The target was signal peptidase I from Bacteroidia.

Target sequence: MSQLSPDNYRLILEELLLKKNPVKVSVRGMSMFPMLMKDDLVIVSPTNYQELKKGDIVVFEKNDTLVAHRLLDKQDGFLLTRGDGNRCADQALAYEKVKGKVSQVVKSRWKIAKYATRKPGRILAYTGTLTGPLFWASGIIAYKLVLLFRRLKTHNP

Starting minibinder sequence: MSELTDDERALIDKVIELLREGKLVNGQKLTSADGRLTAYLADYPADDDDDYYSSVVVFLDGDPPGRGLVVRYSPDDDSIYVEEVVPPLKKRR

A model of the two together, with the target as the first chain:
């Protein structure tokens, strides 16, 4: 029925991830600027709801495409995400739309990208979600303060 | 919109198994039971800056040459590299 198309590329990637294969792919958009740039090579790994943590870069299906955005919060099977280069958070995302997470940046023209997903980058994801000048917007500050107070009571001793 | 059929999924599973086991035969052709997906198996040499050991081309629109995907297994990080090929893969032998 269908000929090979960009949709078939997505379908095959999703099938590989569903079958628990990490996939290595190039970043196509700029919604994760400045941490991930177009043509950066990343590994997208299978994941589950329990393993997802704030600061992870979640790969999900939106409008028949794959999108990679940063996880800001999760609650009751829903995720709040945002592209690092976007000013607004995404609509609430049902976990069933998630296909994987970016587990590694393999190759990038920019050294900052290596911090996005690695252990040193956990500090950047922790501080970056506070929406500093790199990523700031007034609405984000209010939201993250609420999240930070709730999470500090729950996750940090 | 479209979904992979069970026959297409089975072909993908078989190709991945062959990639992981290193059992690709250059020029081998595998076709899904419904005839909608064909994998042409090729053992391309890795580039100097790549850690890939083998490649496979999947033509979803039938017999070659056509648009396809290059799928390569990377044992160093146990990942599967996927790249869309335009134009056809005959230049990459």
């Amino acid at each position: 029925m269908s000929q090979l198309s960009p949709d078939n590329y997505r379908l095959i990637l999703e099938e590989l991830l569903l079958k628990k294969n990490p996939v290595k792919v190039s970043v196509r958009g700029m919604s994760m600027f400045p941490m991930l740039m177009k043509d950066d090579l990343v590994i997208v790994s299978p994941t589950n709801y329990q393993e997802l943590k704030k600061g992870d870069i979640v790969v999900f299906e939106k409008n028949d495409t794959l999108v990679a955005h940063r996880l800001l919060d999760k609650q009751d099977g829903f995720l709040l995400t945002r592209g690092d280069g976007n000013r607004c958070a995404d609509q609430a995302l049902a976990y069933e739309k998630v296909k994987g997470k970016v587990s590694q940046v393999v190759k990038s023209r920019w050294k900052i990208a290596k911090y996005a997903t690695r252990k040193p980058g956990r500090i950047l994801a922790y501080t970056g979600t506070l929406t500093g000048p790199l990523f700031w917007a007034s609405g984000i500050i209010a939201y993250k303060l609420v999240l930070l107070f709730r999470r500090l009571k729950t996750h940090n001793p | 919109m479209s979904e992979l059929t069970d026959d297409e999924r089975a072909l993908i599973d078989k190709v991945i198994e062959l990639l992981r086991e290193g059992k690709l035969v250059n020029g081998q052709k595998l076709t899904s039971a419904d005839g909608r997906l064909t994998a042409y198996l090729a053992d391309y040499p890795a580039d100097d800056d790549d850690d890939y050991y083998s490649s496979v081309v999947v033509f979803l629109d039938g017999d070659p040459p056509g648009r396809g995907l290059v799928v390569r297994y990377s044992p160093d990080d146990d990942s599967i590299y996927v790249e869309e090929v335009v134009p056809p893969l005959k230049k990459r032998r």

All structures and effects described here are computed predictions, and none has been checked by experiment.

Round 1 made Glu3Ala/Asp49Asn/Leu60Met in the binder, and predicted binding was essentially unchanged. Leu60 had grazed target Leu4, whereas methionine rested against target Asn8. Position 3 only brushed target Leu11 either way, and position 49 had no lasting partner. The starting design remained the baseline.

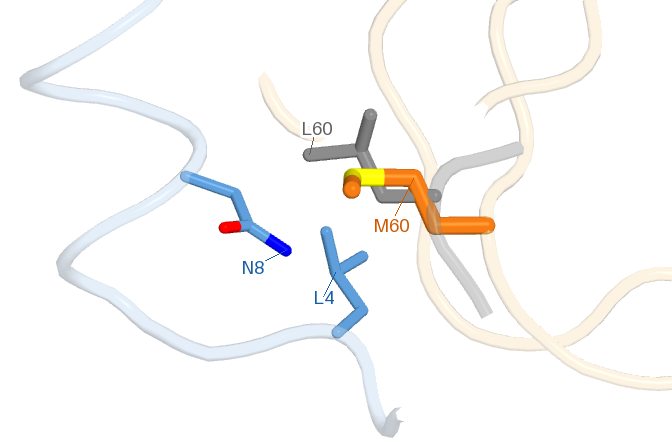
Leu60Met near target Leu4 and Asn8, with the old binder overlaid on the new pose, the old side chain gray, the new one orange and target residues blue. Each close-up shows one of several predicted models, with close polar atoms joined by dashes; the discussion ignores those that don't recur across predictions.

In round 2, Ile16Phe/Asp61Trp was computed to be strongly unfavorable. Ile16, in the binder's first helix, had packed against target Leu16, while Asp61 skimmed target Gln3 and Leu4. The variant could not be placed reliably. Either aromatic ring may have been too bulky for its site.

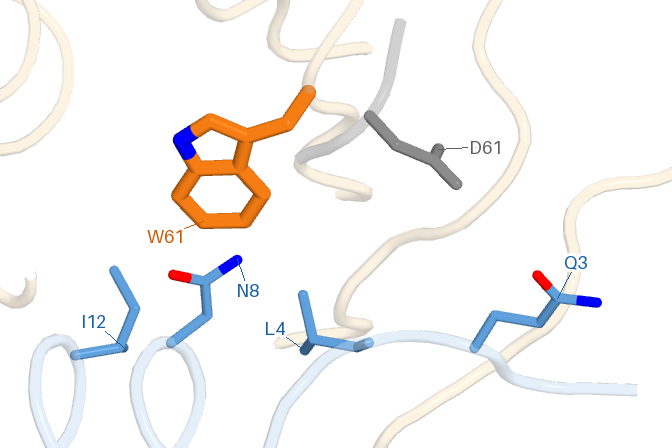
Asp61Trp with target Gln3, Leu4, Asn8 and Ile12.

Round 3 tried Tyr52Val/Gly68Val/Glu84Asp, and computed binding went down sharply. No dependable complex emerged. Only Glu84 had held a steady contact, a salt bridge to target Arg28 that the shorter aspartate might struggle to make. Replacing Gly68 could also have strained its loop, since glycine allows backbone angles that valine does not.

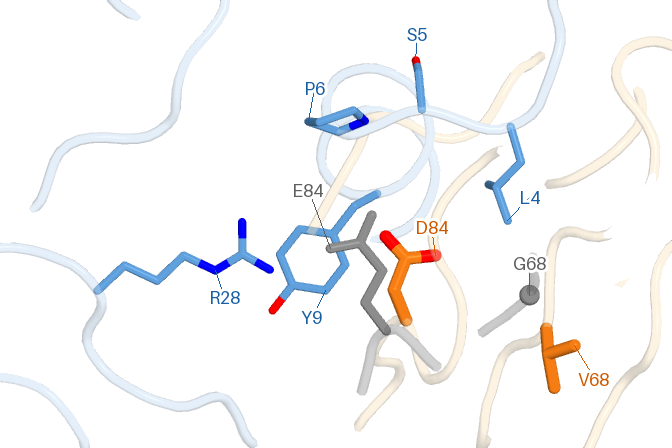
Glu84Asp and Gly68Val overlaid on the earlier pose, with target Leu4, Tyr9 and Arg28.

Ser74Trp/Ile80Leu, in round 4, reduced predicted binding. Tryptophan replaced serine's hydrogen bond to target Lys24 with packing, possibly a poor trade beside a charged group. Leu80 kept the backbone hydrogen bonds to target Pro22 and Lys24 and touched target Asn21 as well as Leu16, but leucine generally suits a strand less well than isoleucine.

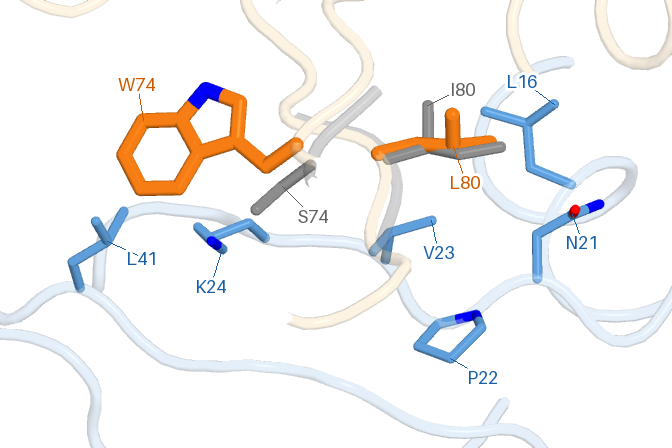
Ile80Leu and Ser74Trp with target Leu16, Asn21, Pro22 and Lys24.

Round 5 introduced Leu69Val/Glu83Arg, and predicted binding improved. Valine packed against target Tyr9 and Ile12 as leucine had, and binder Val82 gained contact with target Val23. Arg83 just reached target Tyr9, where glutamate had lacked a steady partner. The smaller, beta-branched valine may have let the strands settle better, though neither mutation was tested alone. Both entered the baseline.

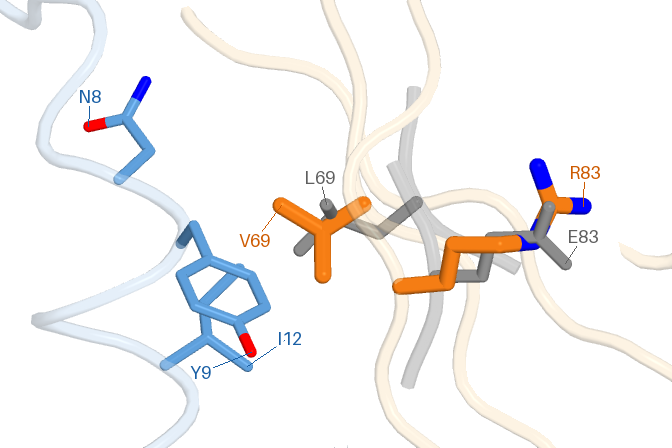
Leu69Val and Glu83Arg with target Asn8, Tyr9 and Ile12.

Round 6, Ser2Arg/Gly68Val, was predicted to be very harmful. Ser2 had lightly touched target Asp7, Arg10 and Leu11, and the variant's placement was too uncertain to reveal new contacts. Gly68Val had now appeared in two large losses, which suggested that this loop needed its glycine.

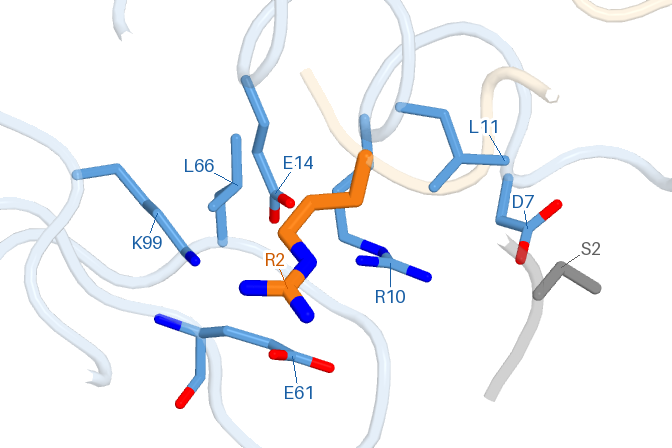
Ser2Arg overlaid on the earlier pose, near target Asp7, Arg10 and Leu11.

With Arg20Thr/Val82Ser/Glu84Phe in round 7, computed binding went down. Threonine lost arginine's hydrogen bond to target Asn21. Ser82 kept its backbone pairing with target Lys24 but exchanged packing against target Tyr9, Leu13 and Val23 for a backbone hydrogen bond to that tyrosine. Phe84 lay against target Leu4, Ser5 and Tyr9, at the cost of the salt bridge to Arg28. The binder shifted, and its new contacts apparently did not repay the losses.

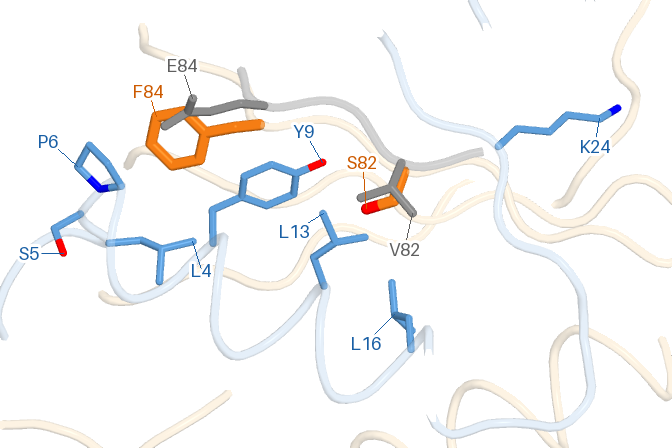
Val82Ser and Glu84Phe with target Leu4, Ser5, Tyr9, Leu13 and Lys24.

Round 8 tested Ser2Arg/Ile16Ala/Asp61Gly, which was computed to be favorable. Arg2 hydrogen-bonded to target Asn8 and packed against target Leu11. Gly61 made a backbone hydrogen bond to the same asparagine, where aspartate had offered only glancing contacts. Ala16 largely withdrew from target Leu16, but binder Ile12 now packed against target Ile12 and Leu16, perhaps because alanine let the helix sit closer. All three mutations joined the baseline, their individual contributions unresolved. The presence of Ser2Arg here further implicated Gly68Val in round 6.

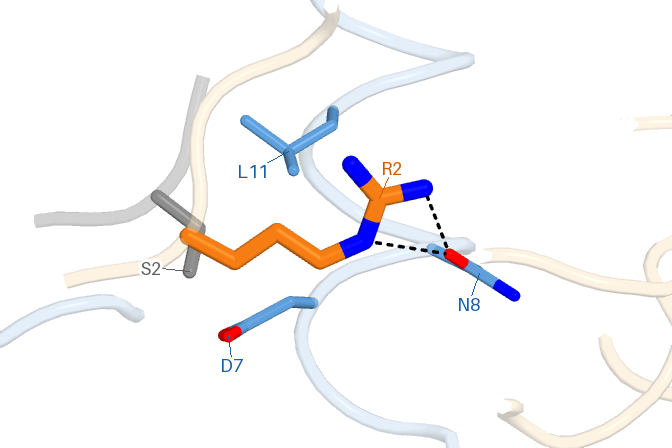
Ser2Arg with target Asp7, Asn8 and Leu11.

In round 9, Asp13Glu/Gly66Lys greatly reduced predicted binding. Asp13 had formed a salt bridge with target Lys19 while lying close to the like-charged target Glu15, and Gly66 had skirted target Leu4, Ser5 and Asn8. With no trustworthy pose, added repulsion from the longer acid and crowding by lysine both remained guesses.

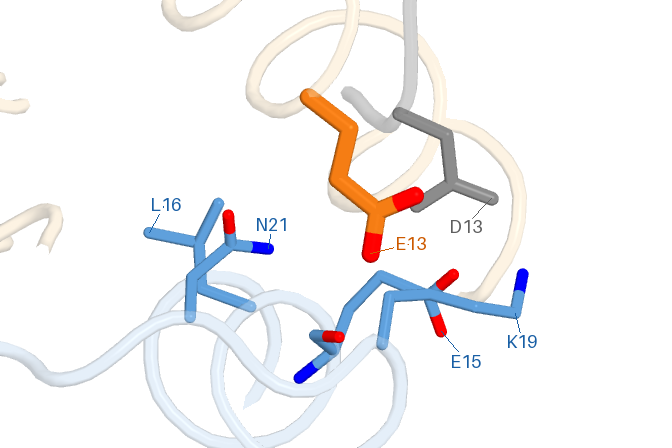
Asp13Glu overlaid on the earlier pose, with target Glu15, Leu16, Lys19 and Asn21.

Round 10 brought Glu3Asp/Phe59Ile/Ser74Lys, and computed binding fell steeply. No clear binding mode remained. Glu3 had been peripheral, but Phe59 had covered target Ile12, which a smaller side chain might not reach. Lys74 would also put a positive charge where serine had hydrogen-bonded to target Lys24.

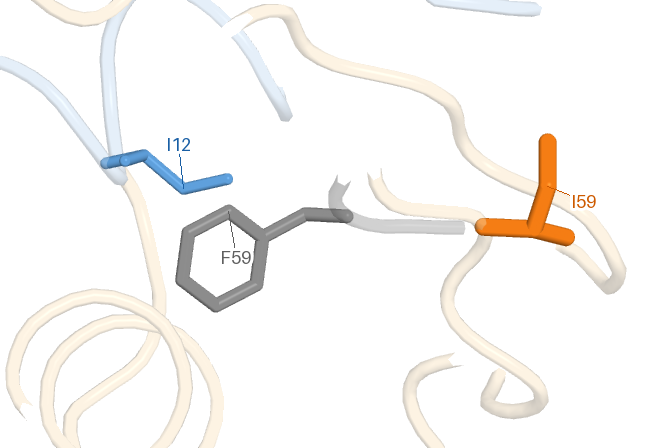
Phe59Ile overlaid on the earlier pose, beside target Ile12.

Gly66Glu/Glu84Asp, in round 11, was computed to be highly unfavorable. Glu84 had engaged target Tyr9 and Arg28, and the variant's contacts could not be established. Opposite charges at position 66 had now accompanied similar losses, hinting that size or backbone shape mattered there. Yet Glu84Asp had also featured in round 3, so either mutation could have been responsible.

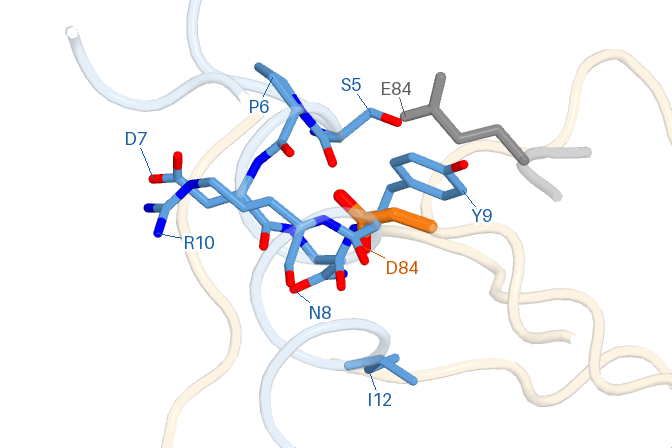
Glu84Asp overlaid on the earlier pose, with target residues including Pro6, Asn8 and Tyr9.

Round 12 made Ile12Leu/Arg67Tyr/Tyr81Phe, and predicted binding was reduced. Leu12 held on to target Ile12 and Glu15 but lost target Leu16, suggesting that side-chain branching mattered. Tyr67 packed against target Leu4 and Ser5, where arginine had made little contact, and Phe81 preserved tyrosine's contacts with target Lys24 and Leu41. The pose moved, and the binder lost both Arg2's hydrogen bond to target Asn8 and Phe59's packing.

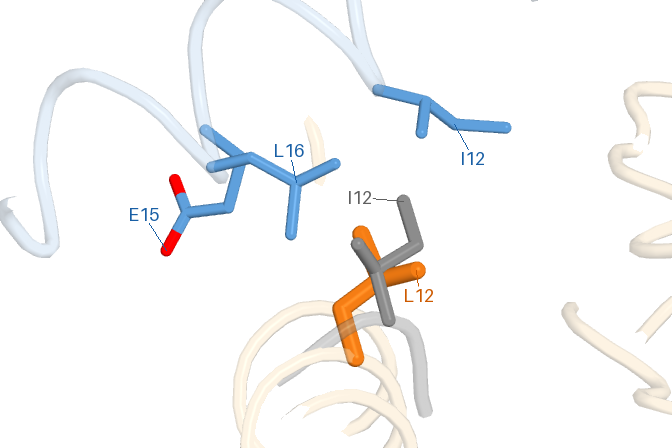
Binder Ile12Leu with target Ile12, Glu15 and Leu16.

In round 13, Leu4Phe/Arg83Phe was predicted to be severely harmful. Binder Leu4 had nestled against target Leu11 and Glu15, a site that might not accommodate a rigid ring, while Arg83 had only grazed target Tyr9. No reliable complex was available to explain the loss.

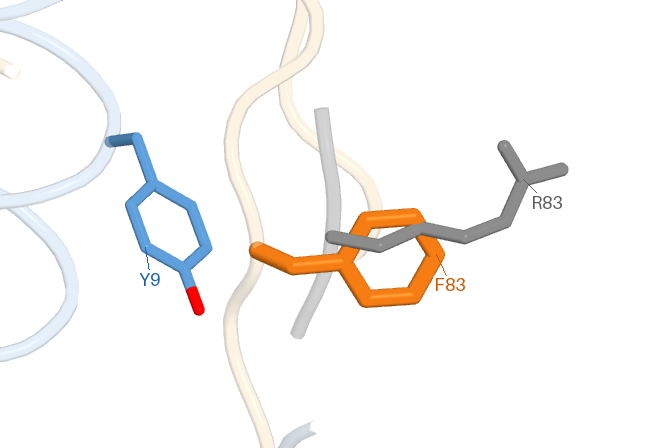
Arg83Phe overlaid on the earlier pose, beside target Tyr9.

Round 14 tried Ser79Asp/Ile80Ala/Tyr81Leu, and computed binding dropped far below the baseline. These residues lay in the binder strand that paired with the target's backbone. Ser79 had packed against target Pro22 and Val23, Ile80 against target Leu16 and Asn21, and Tyr81 against target Lys24 and Leu41. The variant had no convincing placement, plausibly because an added charge and smaller hydrophobic side chains undermined the pairing.

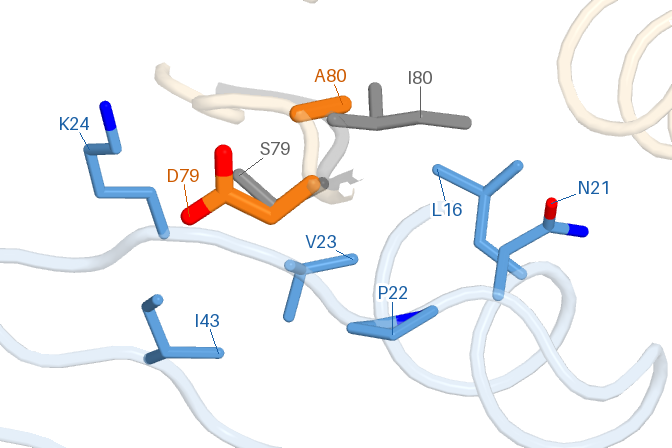
Ser79Asp and Ile80Ala overlaid on the earlier pose, with target Leu16, Asn21, Pro22, Val23 and Lys24.

Ile12Trp/Ala16Leu/Val69Asn, in round 15, reduced predicted binding by a wide margin. Trp12 kept isoleucine's partners, and the new leucine packed against target Leu16. Asn69 retained target Ile12 but lost target Asn8 and Tyr9. The binder shifted and Arg2's hydrogen bond disappeared. Extra bulk may have displaced the helix, and polar asparagine probably suited the hydrophobic patch poorly.

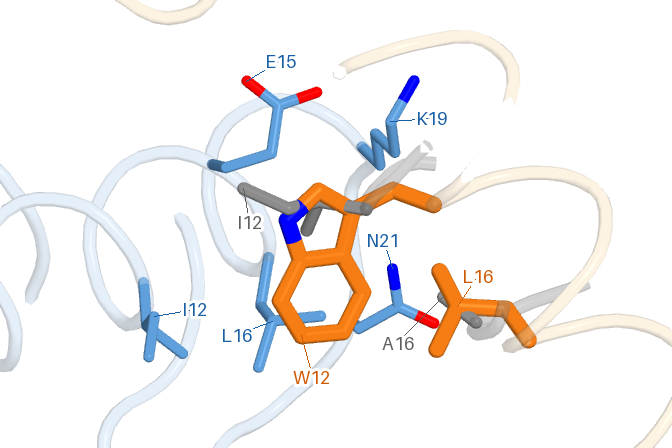
Binder Ile12Trp and Ala16Leu with target Ile12, Glu15, Leu16 and Lys19.

Round 16, Arg20Glu/Arg67Glu/Ile80Leu, was computed to be strongly unfavorable. Glu20 lost the hydrogen bond to target Asn21, as threonine had earlier. Glu67 settled against target Leu4, and Leu80 retained isoleucine's contacts, but the pose shifted and binder Glu84 stopped packing against target Tyr9. The charge reversals may have contributed, although Ile80Leu had also accompanied the loss in round 4.

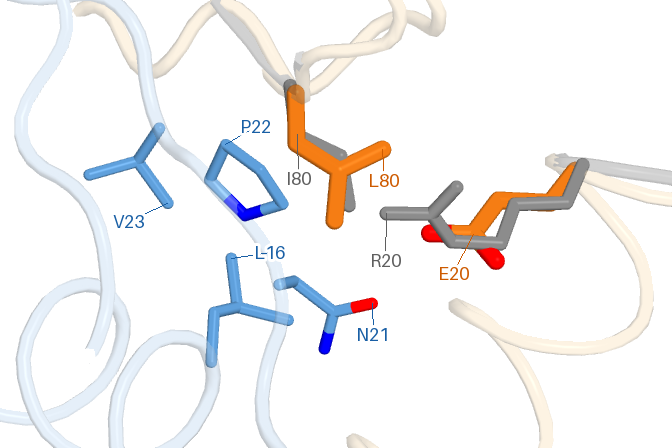
Ile80Leu and Arg20Glu with target Leu16, Asn21, Pro22 and Val23.

The best design was therefore the round 8 baseline, Ser2Arg/Ile16Ala/Asp61Gly/Leu69Val/Glu83Arg. Its predicted binding was much improved over the start, and its interface was modelled with confidence.

Final sequence: MRELTDDERALIDKVAELLREGKLVNGQKLTSADGRLTAYLADYPADDDDDYYSSVVVFLGGDPPGRGVVVRYSPDDDSIYVREVVPPLKKRR

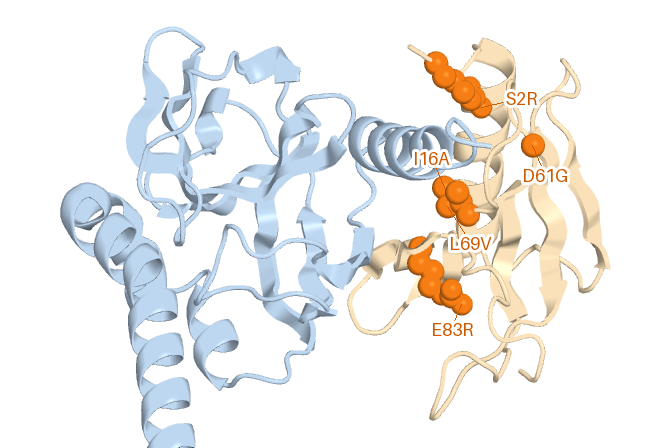
The whole final complex, with the target pale blue, the binder pale orange and side chains that differ from the start as orange spheres.

Overall, the predictions favored a binder strand paired with the backbone of target Pro22 and Lys24, carrying beta-branched hydrophobic residues at 80 and 82 and an aromatic ring at 81. Against the target's helix, they favored binder Leu4, Ile12, Phe59 and Val69, which covered target Tyr9, Leu11, Ile12 and Leu16, together with a small residue at binder position 16.

Around this core, the preferred design used Arg2 and the Gly61 backbone to hydrogen-bond with target Asn8, Arg20 with target Asn21, and Ser74 with target Lys24. Salt bridges joined binder Arg9, Asp13, Asp77 and Glu84 to target Glu15, Lys19, Lys24 and Arg28, respectively.

The predictions argued against replacing binder Gly66, Gly68, Arg20, Ile80 or Glu84, adding bulk at 4, 12, 16 or 74, and putting polar side chains at 69 or 82. Because mutations always came in groups, each of these single-position preferences remains an inference.